Q: A tryptophan, the only one in the target, sits on a strand at the site of interest. The target is a Fur family transcriptional regulator from Marinobacter, possibly just one domain, and the binder is a nanobody.

Target: MDKLTANQRRVLEVLQQADAPLGAYAILKETGFRGATQVYRALDRLGDLGFVRKLESLNSFIACSDRGKASPAAFLICDQCGWIREFVDAREIAELQASLGQSDFQVVRAVVELHGICSSCAGRKTHAEKVSTSNRSRQV

Starting nanobody: EVKLVESGGGLVQPGGSLRLSCAASGSGSSFAIMGWYRQTPGKQRDLVADITSFGITNYGDSVKGRFTISRDNTKNTVYLQMNSLKPEDTAVYYCYGKKSLGGEYWGQGTQVTVSS

Predicted complex (target, then binder):
């Protein structure tokens, strides 16, 4: 078992306890680190070790329960509720990488993020009452 | 660790109103969906209403136009305003929550009884 530094363990714990992906700023606040550099250094190392993965389209991070590094992962993201599912073994991506390996191009990283609507959200009406984050003095 | 706590149930006359509340307690609760289901004895739980973190709502057919769901993301609380109540609305009402990266959670339920 690899030894993690105290900072790396703290970042991993914050992500393991989260119920949603966290951006670097949220991680900074939860860890209490003095600066974002400490967060990014920990995330880089945890990512190299397979403990953490970045969701590029959300600019955020999740803890991985599976340390499998043999194949790229694909993510399903619901745009209506924020539900996320990870596929660790995305066969179509592996086939694409193998095809490209017959050329002078070496794939070192692949990101597949599919945005859509989950089954729980299917059939919802668009009577959305948008949650305002503005500093309005009156409720609408 | 996460606990959903309902309040606001009770006995009301037909045509009356009640407002249910459900607060999520525990560490950093972040729900993709919160809502309400109801159950009468011997039957499955039926959707009453739910609402996503983005404010998108869904209602059961029998309650459309009479019930209004709303949500306060900063308090992790979901509300159900029930108007024009009918005897057939009598049931145990359960708070429901679905997390972005976690599972589903249920409250313990609150009795709503509509009777003259």
């Amino acid at each position: 078992m690899d030894k993690l530094t105290a900072n790396q363990r703290r970042v991993l714990e914050v992500l393991q306890q989260a119920d949603a992906p966290l951006g670097a700023y949220a991680i900074l606040k939860e860890t209490g680190f003095r600066g974002a550099t400490q967060v990014y250094r920990a995330l880089d190392r945890l990512g190299d070790l397979g403990f953490v993965r970045k969701l590029e389209s959300l600019n955020s991070f999740i803890a991985c329960s599976d340390r499998g590094k043999a194949s790229p992962a694909a993510f399903l993201i619901c745009d209506q509720c924020g539900w996320i599912r990870e596929f660790v073994d995305a066969r179509e991506i592996a086939e694409l990488q193998a095809s490209l390996g017959q050329s002078d191009f070496q794939v070192v990283r692949a990101v597949v993020e599919l945005h859509g609507i989950c089954s729980s959200c299917a059939g919802r009406k668009t009577h959305a009452e948008k949650v305002s984050t503005s500093n309005r003095s009156r409720q609408v | 660790e996460v606990k959903l706590v309902e309040s606001g149930g009770g006995l009301v006359q037909p045509g009356g109103s009640l407002r249910l509340s459900c607060a999520a307690s525990g560490s950093g609760s972040s729900f993709a969906i919160m809502g309400w289901y109801r159950q009468t004895p011997g039957k499955q739980r039926d959707l009453v209403a739910d609402i996503t973190s983005f404010g998108i709502t869904n209602y059961g057919d029998s309650v459309k136009g009479r019930f209004t769901i709303s949500r306060d993301n900063t308090k992790n609380t979901v509300y159900l305003q029930m108007n024009s109540l009918k005897p057939e609305d009598t049931a145990v009402y359960y708070c429901y929550g679905k997390k972005s990266l976690g599972g589903e959670y249920w409250g313990q339920g609150t009795q709503v009884t509509v009777s003259s």

How do they meet?

A: Every structure and outcome here is a computer prediction, with no measurement behind it. Numbering is sequential along each chain, not an antibody scheme. The nanobody's CDR1 rests on target Cys81, and CDR2 lies against Asp79 to Cys81 and Arg124. CDR3 spans the Asp19 loop and the strand carrying that tryptophan, Trp83.

Q: What does the edit S30P, in the nanobody's CDR1, do?

A: It scores level with the starting design, which remains the baseline. Ser30 only grazes target Asp19 and proline makes no lasting contact, so there seems little to lose.

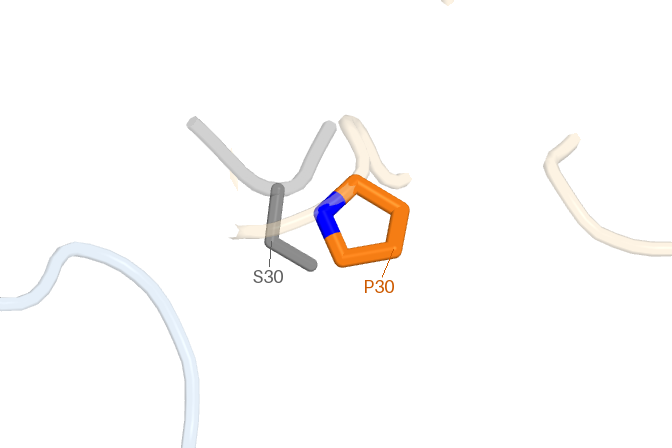
S30P, with the old binder overlaid on the new pose and no target residue near enough to draw; close-ups show old side chains gray, new ones orange and target residues blue. The close-ups each come from a single predicted structure, whose polar contacts are dashed; some don't hold up in repeat predictions, and the text doesn't count them.

Q: And S30N with I56N, in CDR2?

A: Computed binding goes down, and both are dropped. The candidate has no reliable pose. Ile56 rests against target Gln80 and Arg124, and a polar amide may suit that spot less well, though the edits cannot be separated.

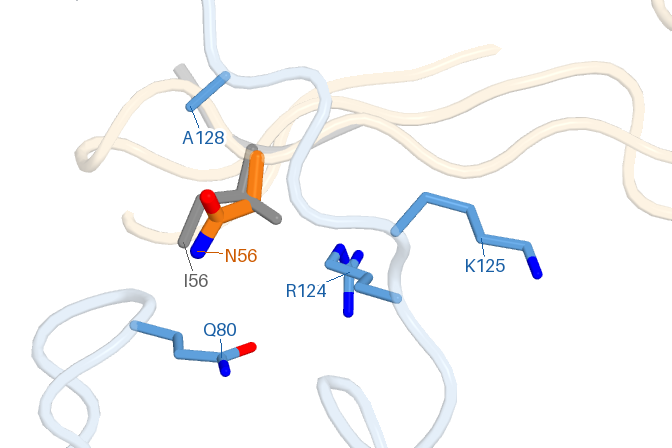
I56N, overlaid on the earlier pose, near target Gln80, Arg124 and Lys125.

Q: What about A32I in CDR1?

A: It scores above the baseline and replaces it. Alanine reaches only target Cys81, while isoleucine also covers Gly82 and Trp83, probably burying more nonpolar surface. The pose shifts: binder Ser100 trades its contacts with Ala20 and Gly82 for packing against Ile84, Tyr105 gains a hydrogen bond to Asp19, and Lys98 loses one to Ser120.

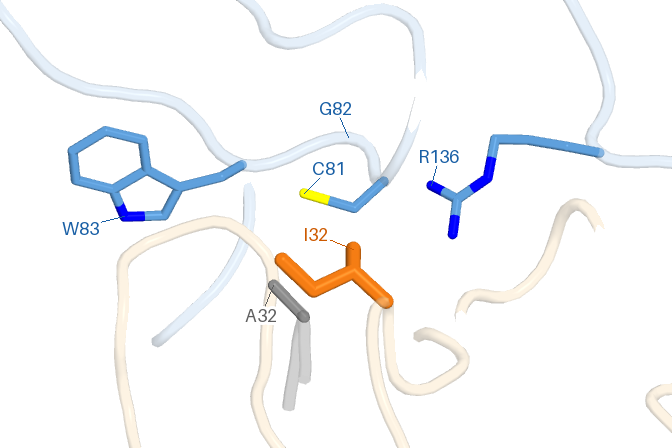
A32I beside target Cys81, Gly82 and Trp83.

Q: How does D50S, in CDR2, fare?

A: This candidate is far less likely to bind, by the model, so Asp50 stays. The aspartate forms a salt bridge with target Arg124, and with short, neutral serine no convincing pose emerges. That charge pair appears to anchor CDR2.

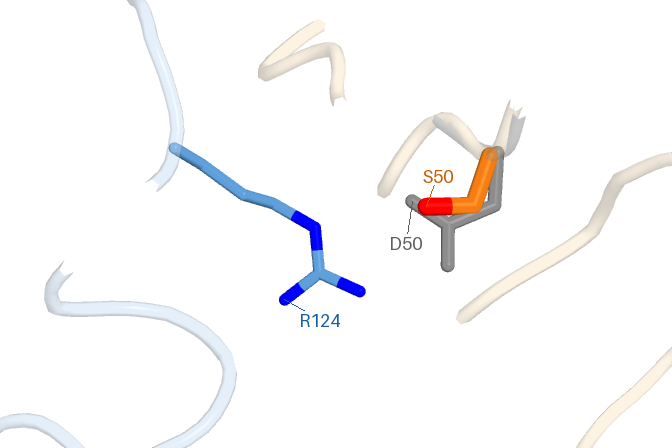
D50S, overlaid on the earlier pose, with target Arg124.

Q: And its neighbour, I51T?

A: Computed binding holds steady, and the baseline stands. Neither side chain keeps contact with the target. Binder Phe54 slips off Cys81, at no evident cost.

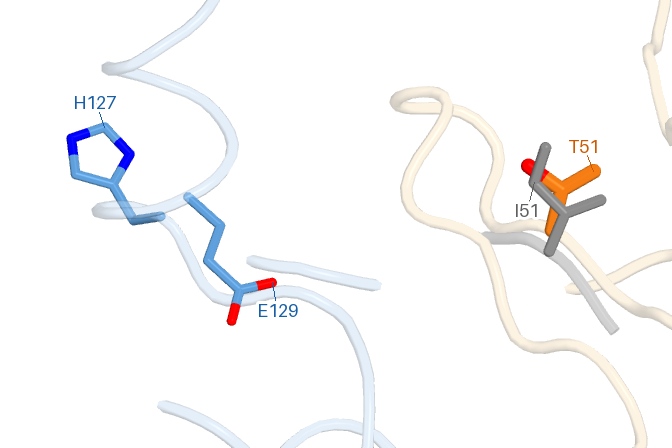
I51T with target His127 and Glu129.

Q: What happens with K99Y in CDR3?

A: It scores below the baseline and is set aside. Tyrosine still leans on target Asp19 but cannot make lysine's salt bridge, and binder Tyr105 loses its hydrogen bond to the same residue. This suggests that Asp19 prefers a positive partner.

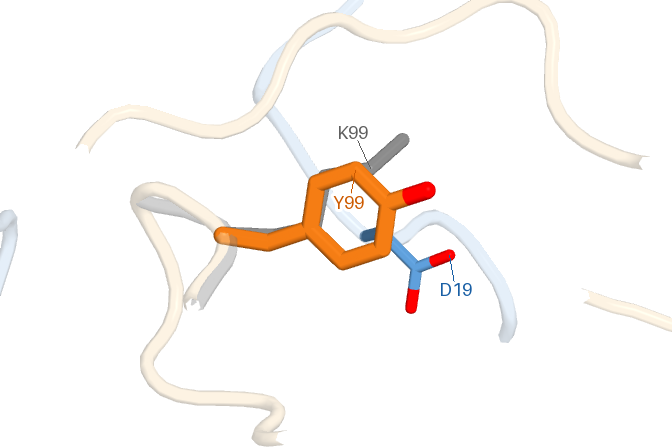
K99Y beside target Asp19.

Q: What about S29Y and I32H together, in CDR1?

A: Computed binding goes down sharply, and neither is kept. The model finds no dependable pose. Ser29 merely brushes target Asp19 and Ala20, whereas Ile32 covers Cys81 to Trp83. A polar ring may fit that patch badly, but the bulky tyrosine could also contribute.

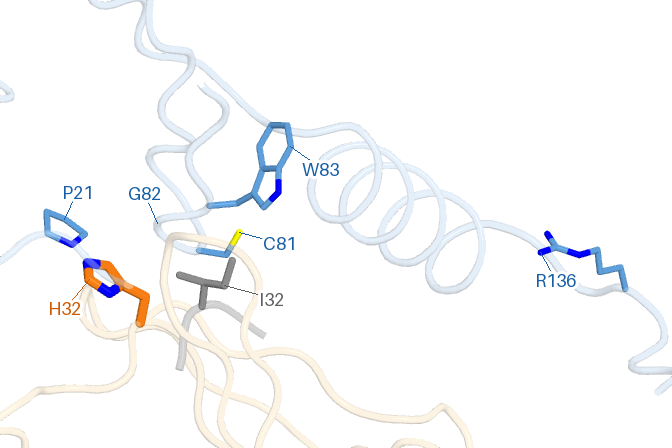
I32H near target Pro21, Cys81, Gly82 and Trp83.

Q: Does G55R in CDR2 change anything?

A: It scores about even with the baseline, which keeps Gly55. The pose moves, but neither glycine nor arginine holds a contact, so the added charge seems to find no partner.

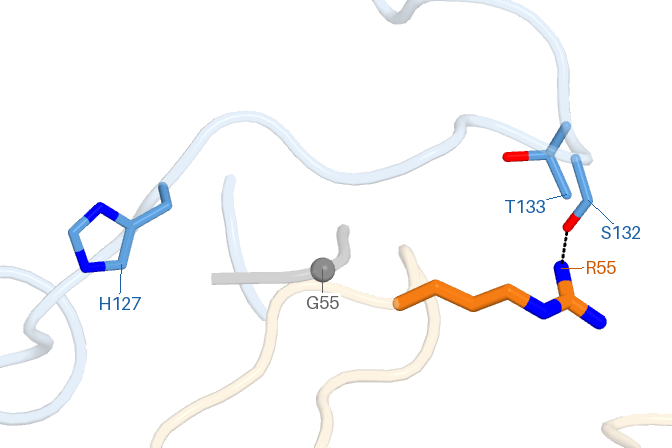
G55R near target His127, Ser132 and Thr133.

Q: How about S29N, I33T, D50E and S53M, across CDR1 and CDR2?

A: The candidate scores far below the baseline and is discarded, with no trustworthy pose. The two serines hardly touch the target, but Ile33 rests on Cys81 and Asp50 pairs with Arg124. Glutamate keeps the charge with a longer reach, which might misplace the salt bridge, though any of these edits could be responsible.

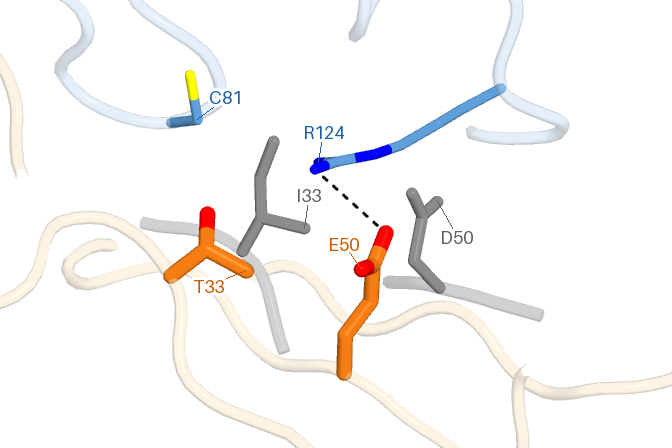
I33T and D50E with target Cys81 and Arg124.

Q: And N58K in CDR2?

A: It is about as likely to bind, by the model, and is not carried forward. Lysine lies against target Arg124 as asparagine does. Two positive charges so close could repel, and the contacts do not explain why no penalty shows.

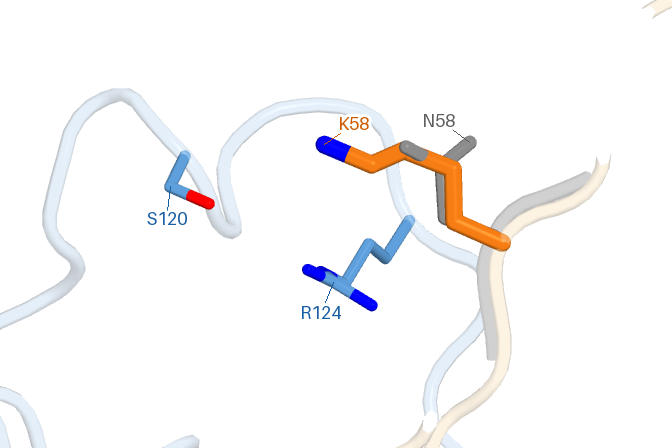
N58K near target Ser120 and Arg124.

Q: What does I32L do?

A: Computed binding goes down steeply, so Ile32 remains. Its packing on target Cys81, Gly82 and Trp83 gives way to an uncertain pose. Leucine is the same size and similarly nonpolar but branches farther from the backbone, so shape probably matters. Since smaller alanine is tolerated, leucine may be getting in the way.

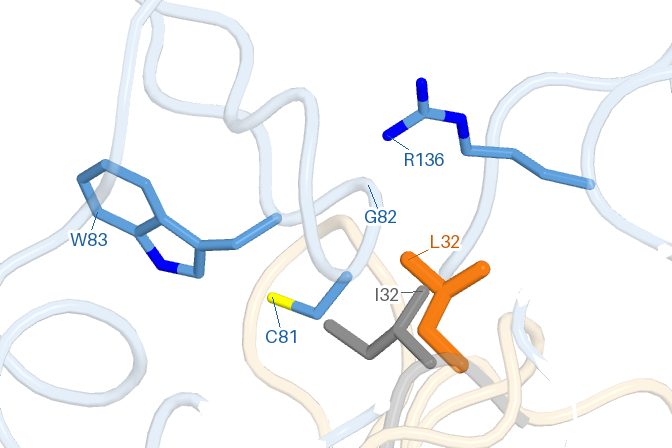
I32L beside target Cys81, Gly82 and Trp83.

Q: What about I33V, F54K, I56A and S100P, spread over all three CDRs?

A: This candidate is more likely to bind, by the model, and becomes the baseline. Position 33 moves from target Cys81 to Arg124. Lys54 exchanges phenylalanine's packing on Asp79 to Cys81 for a hydrogen bond to the Asp79 backbone. Position 56 keeps Thr126 and swaps Gln80 for Arg124, while binder Thr52 loses its hydrogen bond to Gln80.

Pro100 packs against target Ala20 instead of Ile84, yet keeps the backbone hydrogen bond to Ile84. Closer packing around Arg124 or a stiffer CDR3 could explain the gain, but no edit can be credited alone.

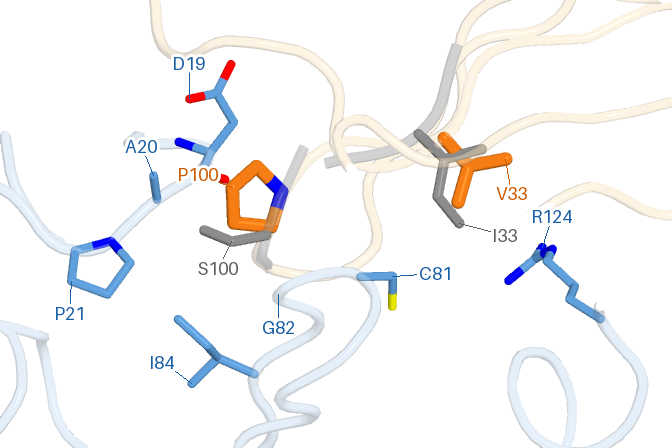
S100P and I33V with target Ala20, Cys81, Ile84 and Arg124.

Q: How does I32L fare on this baseline, with T57H in CDR2?

A: The pair scores far below it and is dropped, with no credible pose. Thr57 bonds to target Lys125 backbone to backbone, which histidine could in principle also do. Leucine's effect on its own makes disruption at Cys81 to Trp83 the likelier cause.

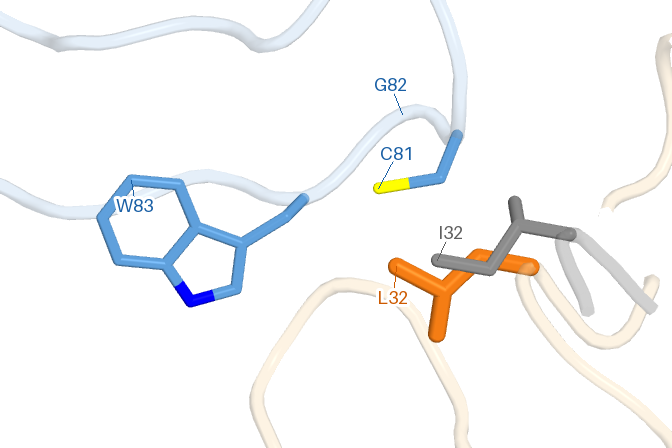
I32L against target Cys81, Gly82 and Trp83.

Q: And S29Y with the CDR3 edits K98G, L101A and G102V?

A: By the model, this candidate is much less likely to bind, and the baseline is unchanged. No pose is well supported. Ser29 and Gly102 only skim the target, but Lys98 lies on Trp83, and Leu101 nestles among Asp19, Ala20, Pro21, Ile62 and Ile84. Trimming those two plausibly removes much of CDR3's packing, although the added bulk elsewhere may also hurt.

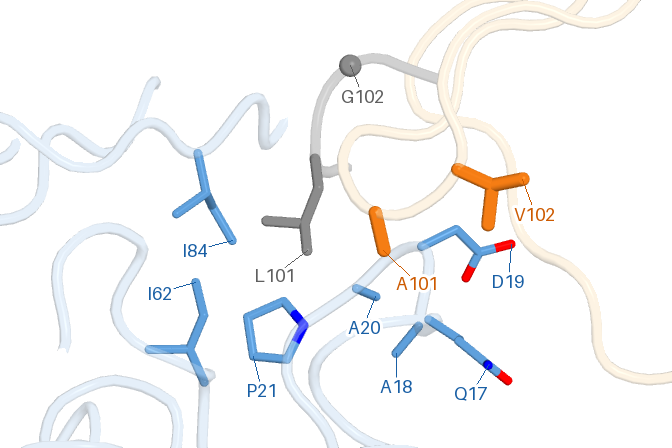
L101A and G102V, overlaid on the earlier pose, near target Asp19, Pro21, Ile62 and Ile84.

Q: What about G103R and Y105W in CDR3?

A: Computed binding goes up, and both are kept. Gly103 has no stable contact, whereas arginine forms a salt bridge with target Asp19. Tyr105 by now only grazes that aspartate, and the larger tryptophan packs against it. Charge pairing and broader cover may both help, but their shares are unknown.

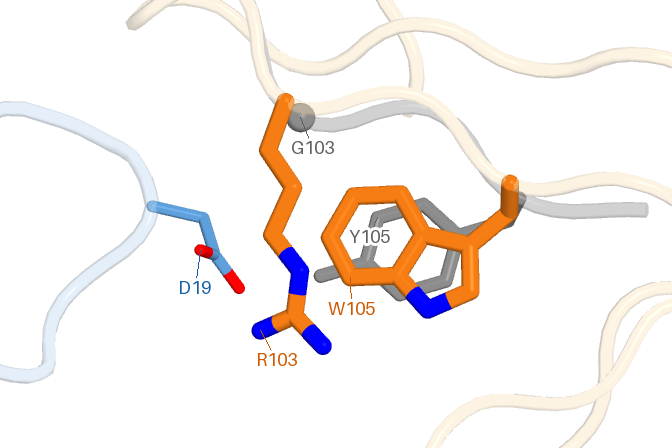
Y105W and G103R around target Asp19.

Q: Which design is best overall?

A: The one carrying A32I, I33V, F54K, I56A, S100P, G103R and Y105W. It scores far above the start, with a moderately confident predicted interface.

Sequence: EVKLVESGGGLVQPGGSLRLSCAASGSGSSFIVMGWYRQTPGKQRDLVADITSKGATNYGDSVKGRFTISRDNTKNTVYLQMNSLKPEDTAVYYCYGKKPLGREWWGQGTQVTVSS

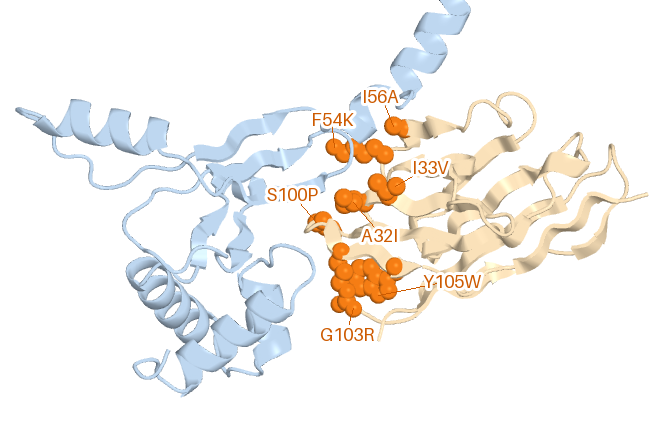
The whole final complex, target pale blue and nanobody pale orange, with side chains that differ from the start as orange spheres.

Q: So what does this target want from a binder?

A: The predictions favor three main anchors. Target Arg124 takes an aspartate at binder position 50, with Val33, Thr52, Ala56 and Asn58 packed around it. The Cys81 to Trp83 patch prefers isoleucine at 32. Asp19 suits positive side chains nearby, with Arg103 making the salt bridge in the best design and Lys99 and Trp105 alongside.

That design also keeps Lys98 on target Trp83, nonpolar Leu101 between Pro21, Ile62 and Ile84, and backbone hydrogen bonds to Asp19, Ile84 and Lys125. Single edits at binder positions 30, 51, 55 and 58 make little difference. The predictions argue against serine at 50, leucine at 32 and tyrosine at 99. Less certainly, because they come with other edits, they also disfavor histidine at 32, glutamate at 50, asparagine at 56 and trimming Lys98 or Leu101.